# Designing a nanobody against a Shewanella MarR family regulator

Target, a MarR family transcriptional regulator from Shewanella: MENNTNDLRAVSIFINAMSNHKLSKADILLLNYLMMKYAGFEQGKNFVINQSKIAEDFALKQPNVSRSIKKLVASGLLKSEGLNTFSIDMK

Starting nanobody (VHH): QVQLQESGGGLVQPGGSLRLSCAASGTRISLMLMGWYRQAPGKERELVASILLFDITFYAESVEGRFTISRDNVKNTLYLQMNSLKPEDTAMYYCRDILSDSWGQGTQVTVSS

Here is the predicted structure of the unmutated complex.
Amino acid sequence: MENNTNDLRAVSIFINAMSNHKLSKADILLLNYLMMKYAGFEQGKNFVINQSKIAEDFALKQPNVSRSIKKLVASGLLKSEGLNTFSIDMK
Amino acid sequence: QVQLQESGGGLVQPGGSLRLSCAASGTRISLMLMGWYRQAPGKERELVASILLFDITFYAESVEGRFTISRDNVKNTLYLQMNSLKPEDTAMYYCRDILSDSWGQGTQVTVSS
């Protein structure tokens, strides 16, 4: 089986997010993407979000991507670290 | 290294159906963020459907209700079931591993009377 600690944490975060927040499909897509791309390496590692590429890759409008980022930050699912950098709290 | 191979395209009448397949190798499809994209002549490539962790799916408005993305983790294969096809669905269809930015070679779908 390909399960590891980061996969289990990703599952828990999604279940919590879907249970405790009113997330749109765009919000869930963005969280899923960020979790798969960044949280699997080092917990809490800072990263920059390329909003225009995400919008392009998923056929979203960039204001919707920006709104989703702000919502994820306000919900505590994504942490703003300043200077357009972010981290994911895996707890 | 991720390798993707599409198949299942062809010529079909309006209202018909096709199922596209994308065989993946070099990683397990259950761990990938996958998508189907299409490009019609003279147009930019556009997302058709994507499948995320927990089989959460997302569809372009133009295909919602008609197309279904799915995957078979045993066969390591991504699918696109296309129903109620329209001439405007005519395009080259590509599968993609979104995180690695790996693309297949494409399979042509032509919807014509």

The site is largely helical. In the starting design, the binder's CDR2 lies against target Val11, Phe14, Lys25, Ile28, Leu29 and Asn32, while CDR3 reaches Tyr33, Met36, Lys37, Asp57 and Phe58. Binder framework residues Tyr37 and Leu47 meet the target from Asp57 to Ala59. Numbering is sequential along each chain, not an antibody scheme.

All structures, and all verdicts on whether an edit helps, hurts or changes nothing, come from computation rather than measurement. Each variant is built on the incumbent, the best design so far, and compared with it.

## 1. L52F+L53V+F58Q

These CDR2 edits leave the ranking essentially unchanged and are not kept. Binder Phe52 touches target Leu29 and Asn32, as leucine did. Val53 trades a backbone hydrogen bond to target Asn32 for side-chain contact with Phe14 and Asn32. Binder Gln58 keeps target Leu29, while the Lys25 contact passes to the backbone of binder Thr57. Gains and losses may cancel.

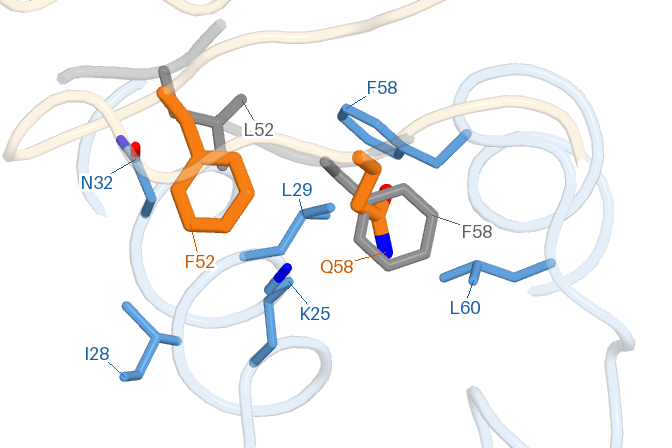
F58Q and L52F near target Lys25, Leu29 and Asn32, with old side chains gray, new ones orange and target residues blue. In every panel, a dashed line is a polar contact in that particular model; the text counts only contacts that most of the models share.

## 2. L52H+I56Y+T57E

The variant ranks lower and has no reliable placement. Binder Leu52 and Ile56 had covered target Leu29 and Ile28, a greasy patch that may suit histidine and tyrosine less well. Thr57 had no stable contact.

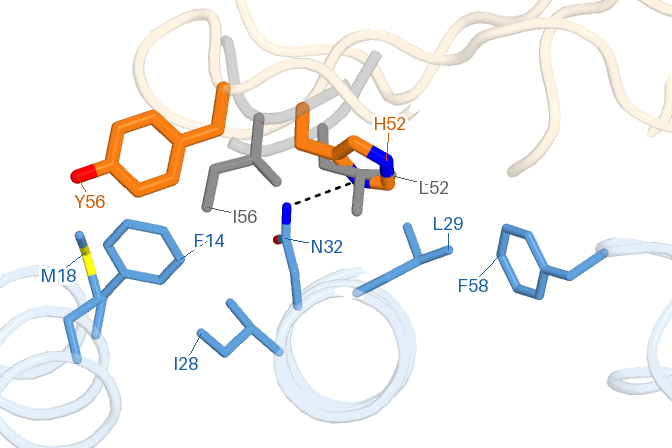
L52H and I56Y near target Ile28, Leu29 and Asn32.

## 3. S50G+F58L+I98V

This combination underperforms in silico, and its position is uncertain. Every edit shrinks a side chain: binder Ser50 grazed target Phe58, Ile98 rested against it, and the binder's own Phe58 covered target Lys25 and Leu29. Lost packing is a plausible cost.

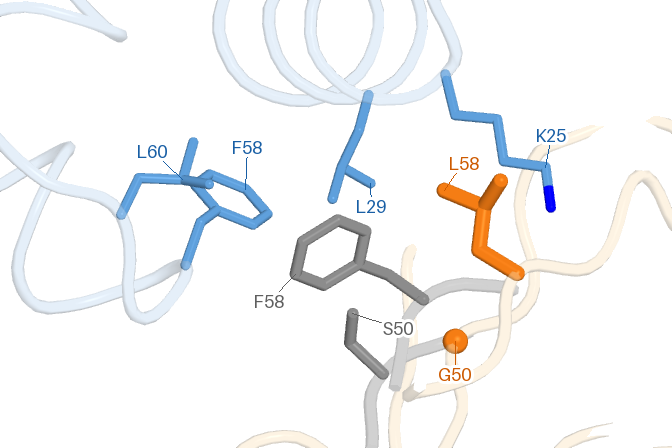
F58L and S50G near target Lys25, Leu29 and Phe58.

## 4. L52D+L53Y+L99S

The modelled interface deteriorates, leaving no dependable pose. Aspartate puts a charge where binder Leu52 met target Leu29, and tyrosine enlarges position 53 beside target Asn32. In CDR3, serine is probably too short to replace Leu99 against target Tyr33, Met36 and Lys37.

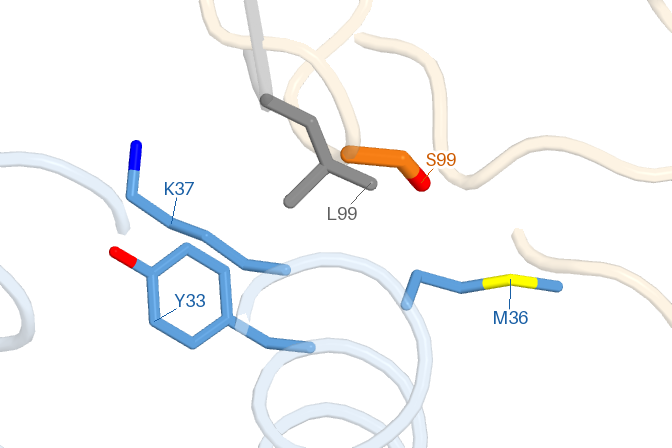
L99S near target Tyr33, Met36 and Lys37.

## 5. L53H+F58Y

The pair is inferior by the score and cannot be placed with confidence. Both edits add polar groups, one beside target Asn32 and the other by Lys25 and Leu29. The old contacts do not reveal which matters.

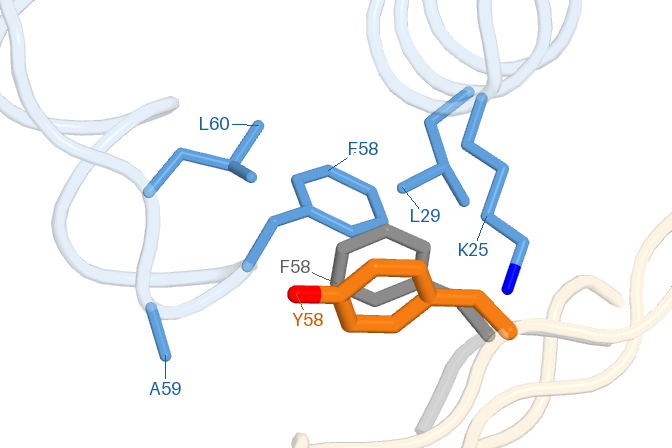
F58Y near target Lys25 and Leu29.

## 6. L52F+F58Q+I98L

This variant is predicted to bind more tightly and becomes the incumbent. Binder Phe52 now reaches target Phe58 as well as Leu29 and Asn32. Gln58 hydrogen-bonds to the backbone of target Phe58, whose ring stays in contact with binder position 98, now leucine. Elsewhere, binder Arg28 bonds to target Asn4, the Thr57 backbone to Lys25, and Asp101 forms a salt bridge with Lys53. Variant 1 shares L52F and F58Q without a gain, so their company seems to matter.

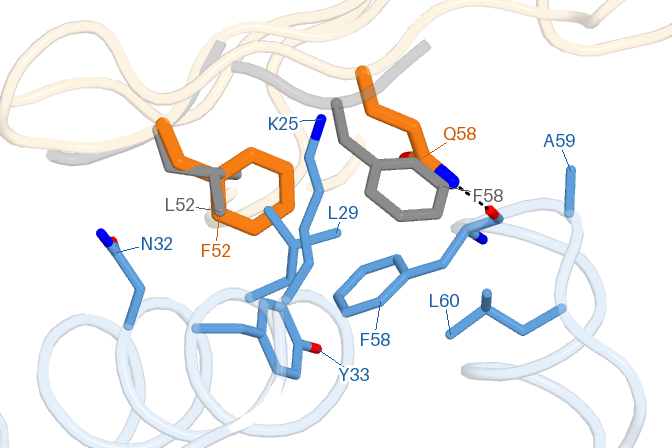
L52F and F58Q near target Leu29, Asn32 and Phe58.

## 7. Q58L+R96N

The ranking falls steeply, and the pose becomes uncertain. Leucine cannot make binder Gln58's hydrogen bond to the target backbone. In CDR3, neutral asparagine cannot reproduce Arg96's salt bridge with target Asp57, although it removes a like charge near Lys53.

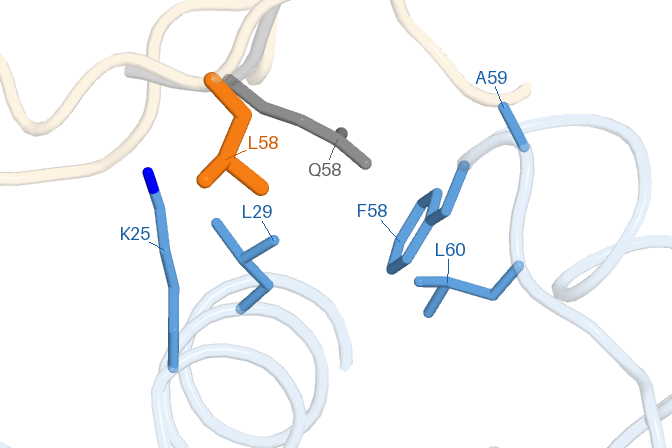
Q58L, laid onto the incumbent's pose, near target Leu29 and Phe58.

## 8. G26L+F52L+I56L

Predicted binding is weaker. Back as leucine, binder position 52 loses target Phe58, and position 56 shifts from target Phe14 to Ile28 and Leu29. Leu26 in CDR1 finds no steady partner. Binder Leu98 gains a backbone bond to target Lys37, but Arg28 loses target Asn4 and Leu99 loses Tyr33. The losses apparently weigh more.

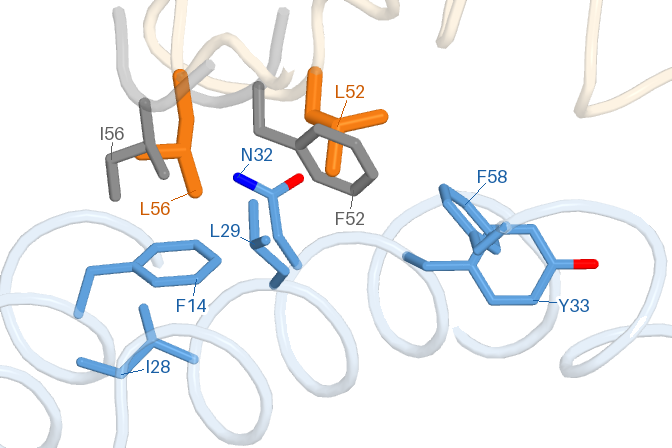
F52L and I56L near target Phe14, Ile28, Leu29 and Phe58.

## 9. R28N+L33F

These CDR1 edits are far inferior by the score, with no trustworthy pose. Binder Arg28 had reached target Asn4, which a shorter asparagine may miss. Phenylalanine may crowd the space Leu33 occupied against target Tyr33 and Met36.

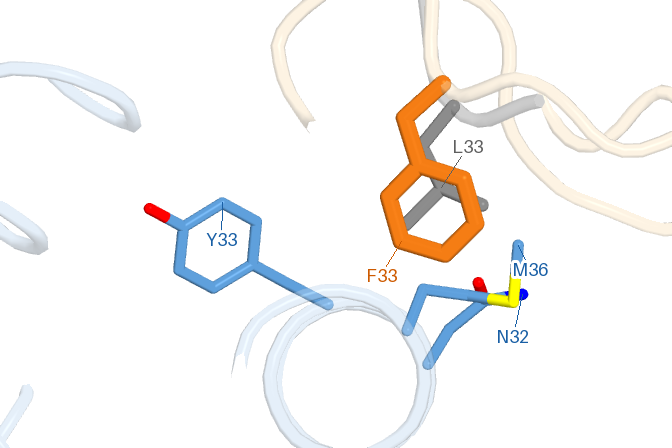
L33F near target Asn32, Tyr33 and Met36.

## 10. F52N+D101Y

The variant underperforms badly in silico and finds no settled position. Small, polar asparagine replaces the binder ring that spanned target Leu29, Asn32 and Phe58, while tyrosine removes the charge paired with target Lys53. Either could be costly.

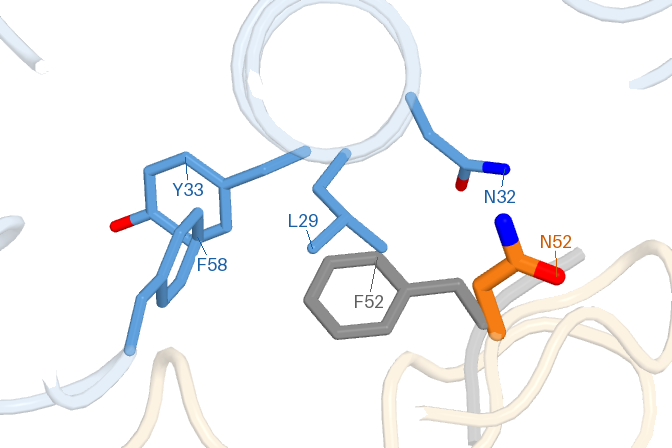
F52N, laid onto the incumbent's pose, near target Leu29, Asn32 and Phe58.

## 11. M32K+L33V+L53V

The modelled interface improves, and all three edits are carried forward. Binder Val33 gives up target Met36 but keeps Tyr33 and adds Leu29, Asn32 and Phe58. Val53 retains the backbone bond to target Asn32 and exchanges Met36 for Phe14. Position 32 has no stable contact before or after. The compact valines may let the loops seat better, though L53V brought no net gain in the setting of variant 1.

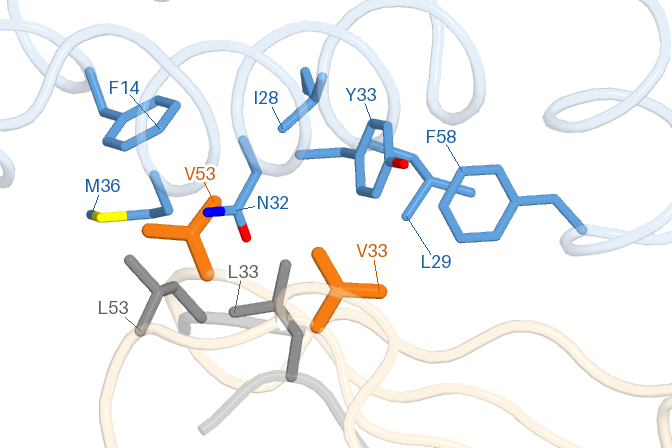
L33V and L53V near target Phe14, Leu29, Asn32, Tyr33 and Phe58.

## 12. F52Y+R96Y

Much weaker binding is predicted, and the placement is unreliable. Tyrosine adds a hydroxyl where binder Phe52 lies against target Ile28, Leu29 and Asn32, possibly burying it without a partner. The Arg96 salt bridge to target Asp57 is again removed.

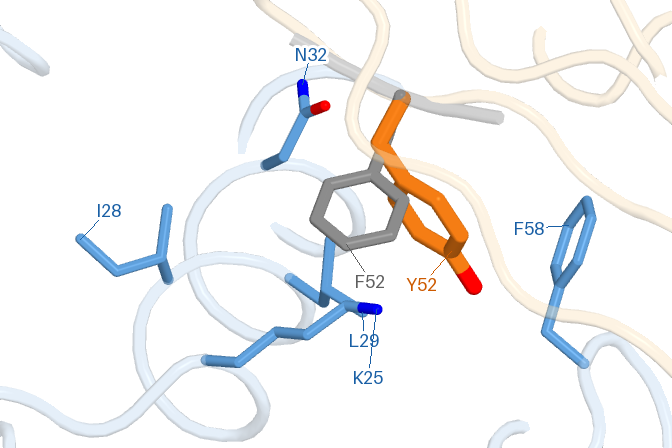
F52Y near target Ile28, Leu29 and Asn32.

## 13. R28H+V33N+L98W

This set ranks far lower, without a clear pose. Binder Arg28, by now paired with target Asp7, becomes a mostly neutral histidine. Asn33 brings an amide to the largely hydrophobic surface of target Leu29, Tyr33 and Phe58. Trp98 may be too large beside target Asp57 and Phe58.

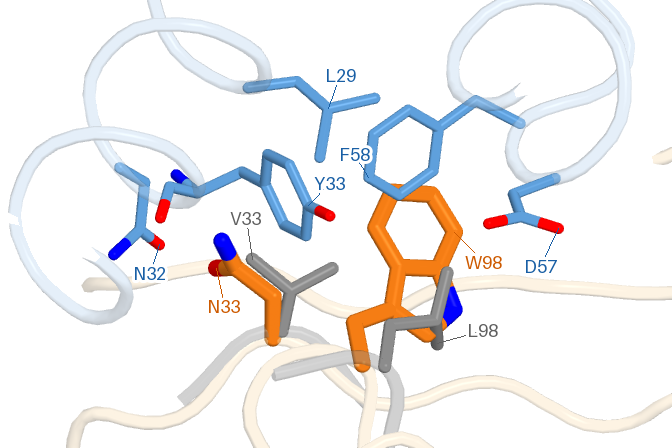
V33N and L98W, laid onto the incumbent's pose, near target Tyr33, Asp57 and Phe58.

## 14. L31V+L98V+D101Y

The modelled interface deteriorates sharply, and no pose is convincing. Valine shortens binder Leu31, which touched target Asp7, Val11 and Met36, and Leu98, which touched Asp57 and Phe58. As in variant 10, the charge facing target Lys53 disappears.

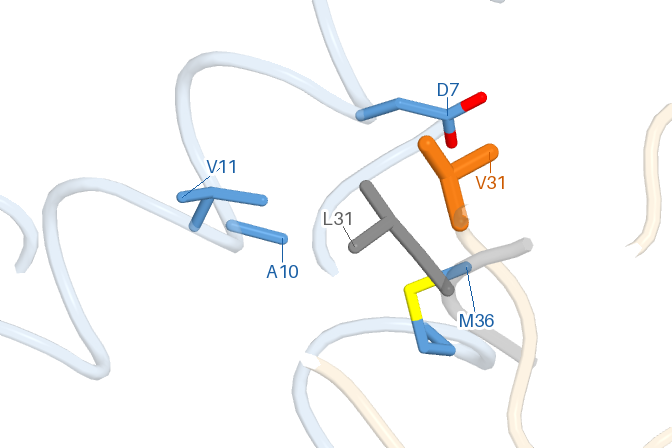
L31V near target Asp7, Val11 and Met36.

## 15. I29V+F54L

The variant outperforms the incumbent in silico and replaces it. Binder Phe54 had touched target Val11, Phe14 and Met18. Leu54 keeps Phe14 and reaches Ile15, while neighboring Val53 picks up target Val11. A smaller hydrophobic side chain may fit this helix better, but an indirect effect of Val29, which has no steady contact, remains possible.

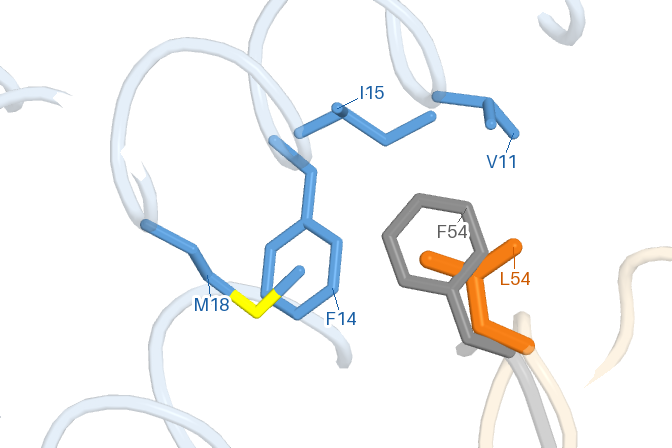
F54L near target Val11, Phe14, Ile15 and Met18.

## 16. V33I+R96W+L99F

The result is far inferior by the score and cannot be positioned reliably. Binder Val33, against target Tyr33 and Phe58, and Leu99, against Tyr33, Met36 and Lys37, both grow and may crowd their partners. Tryptophan also removes the salt bridge to target Asp57.

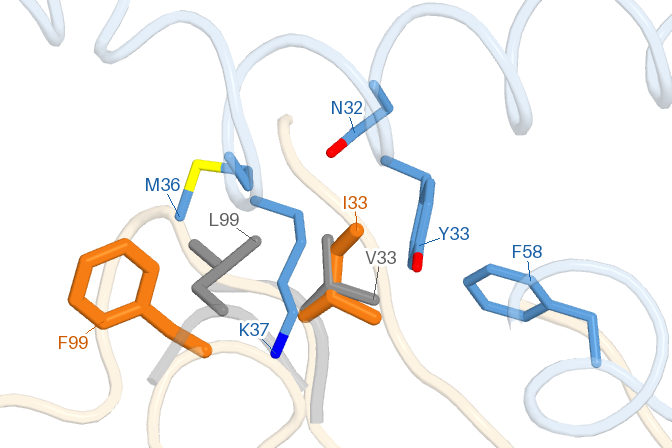
V33I and L99F near target Tyr33, Met36, Lys37 and Phe58.

## What this target wants

The best design is variant 15, which ranks far above the start and has a confidently predicted interface. It carries I29V, M32K, L33V, L52F, L53V, F54L, F58Q and I98L.

Final sequence: QVQLQESGGGLVQPGGSLRLSCAASGTRVSLKVMGWYRQAPGKERELVASIFVLDITQYAESVEGRFTISRDNVKNTLYLQMNSLKPEDTAMYYCRDLLSDSWGQGTQVTVSS

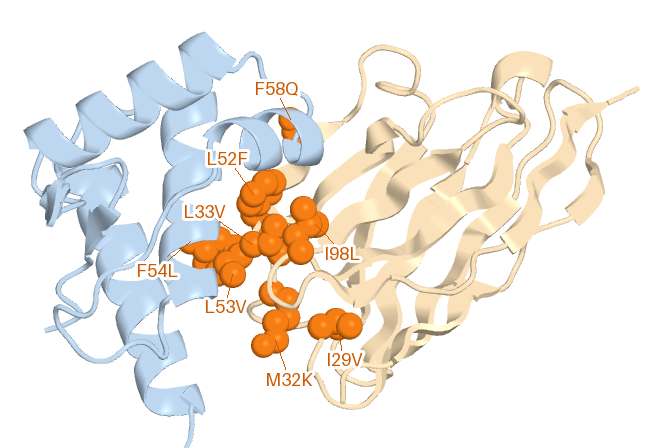
The final complex, with the target pale blue, the binder pale orange and side chains that differ from the start as orange spheres.

The predictions favor a hydrophobic center of modest bulk. Binder Phe52 spans target Leu29, Asn32 and Phe58, while Val33 and Leu98 also meet that phenylalanine. Val53, Leu54 and Ile56 together cover the target helix bearing Val11, Phe14 and Ile15, and Leu99 lies against target Tyr33, Met36 and Lys37.

Around this center, they favor matched polar partners: binder Arg96 with target Asp57, Asp101 with Lys53, and Gln58 and Tyr37 with the target backbone. The binder's own backbone at 53, 57 and 99 bonds to target Asn32, Lys25 and Lys37, respectively.

They disfavor polar groups at binder position 52, side chains larger than valine at 33, valine or tryptophan at 98, and serine or phenylalanine at 99. Every variant that replaces Arg96 or Asp101 ranks far lower. Because edits always come in groups, each of these preferences is an inference from the pattern.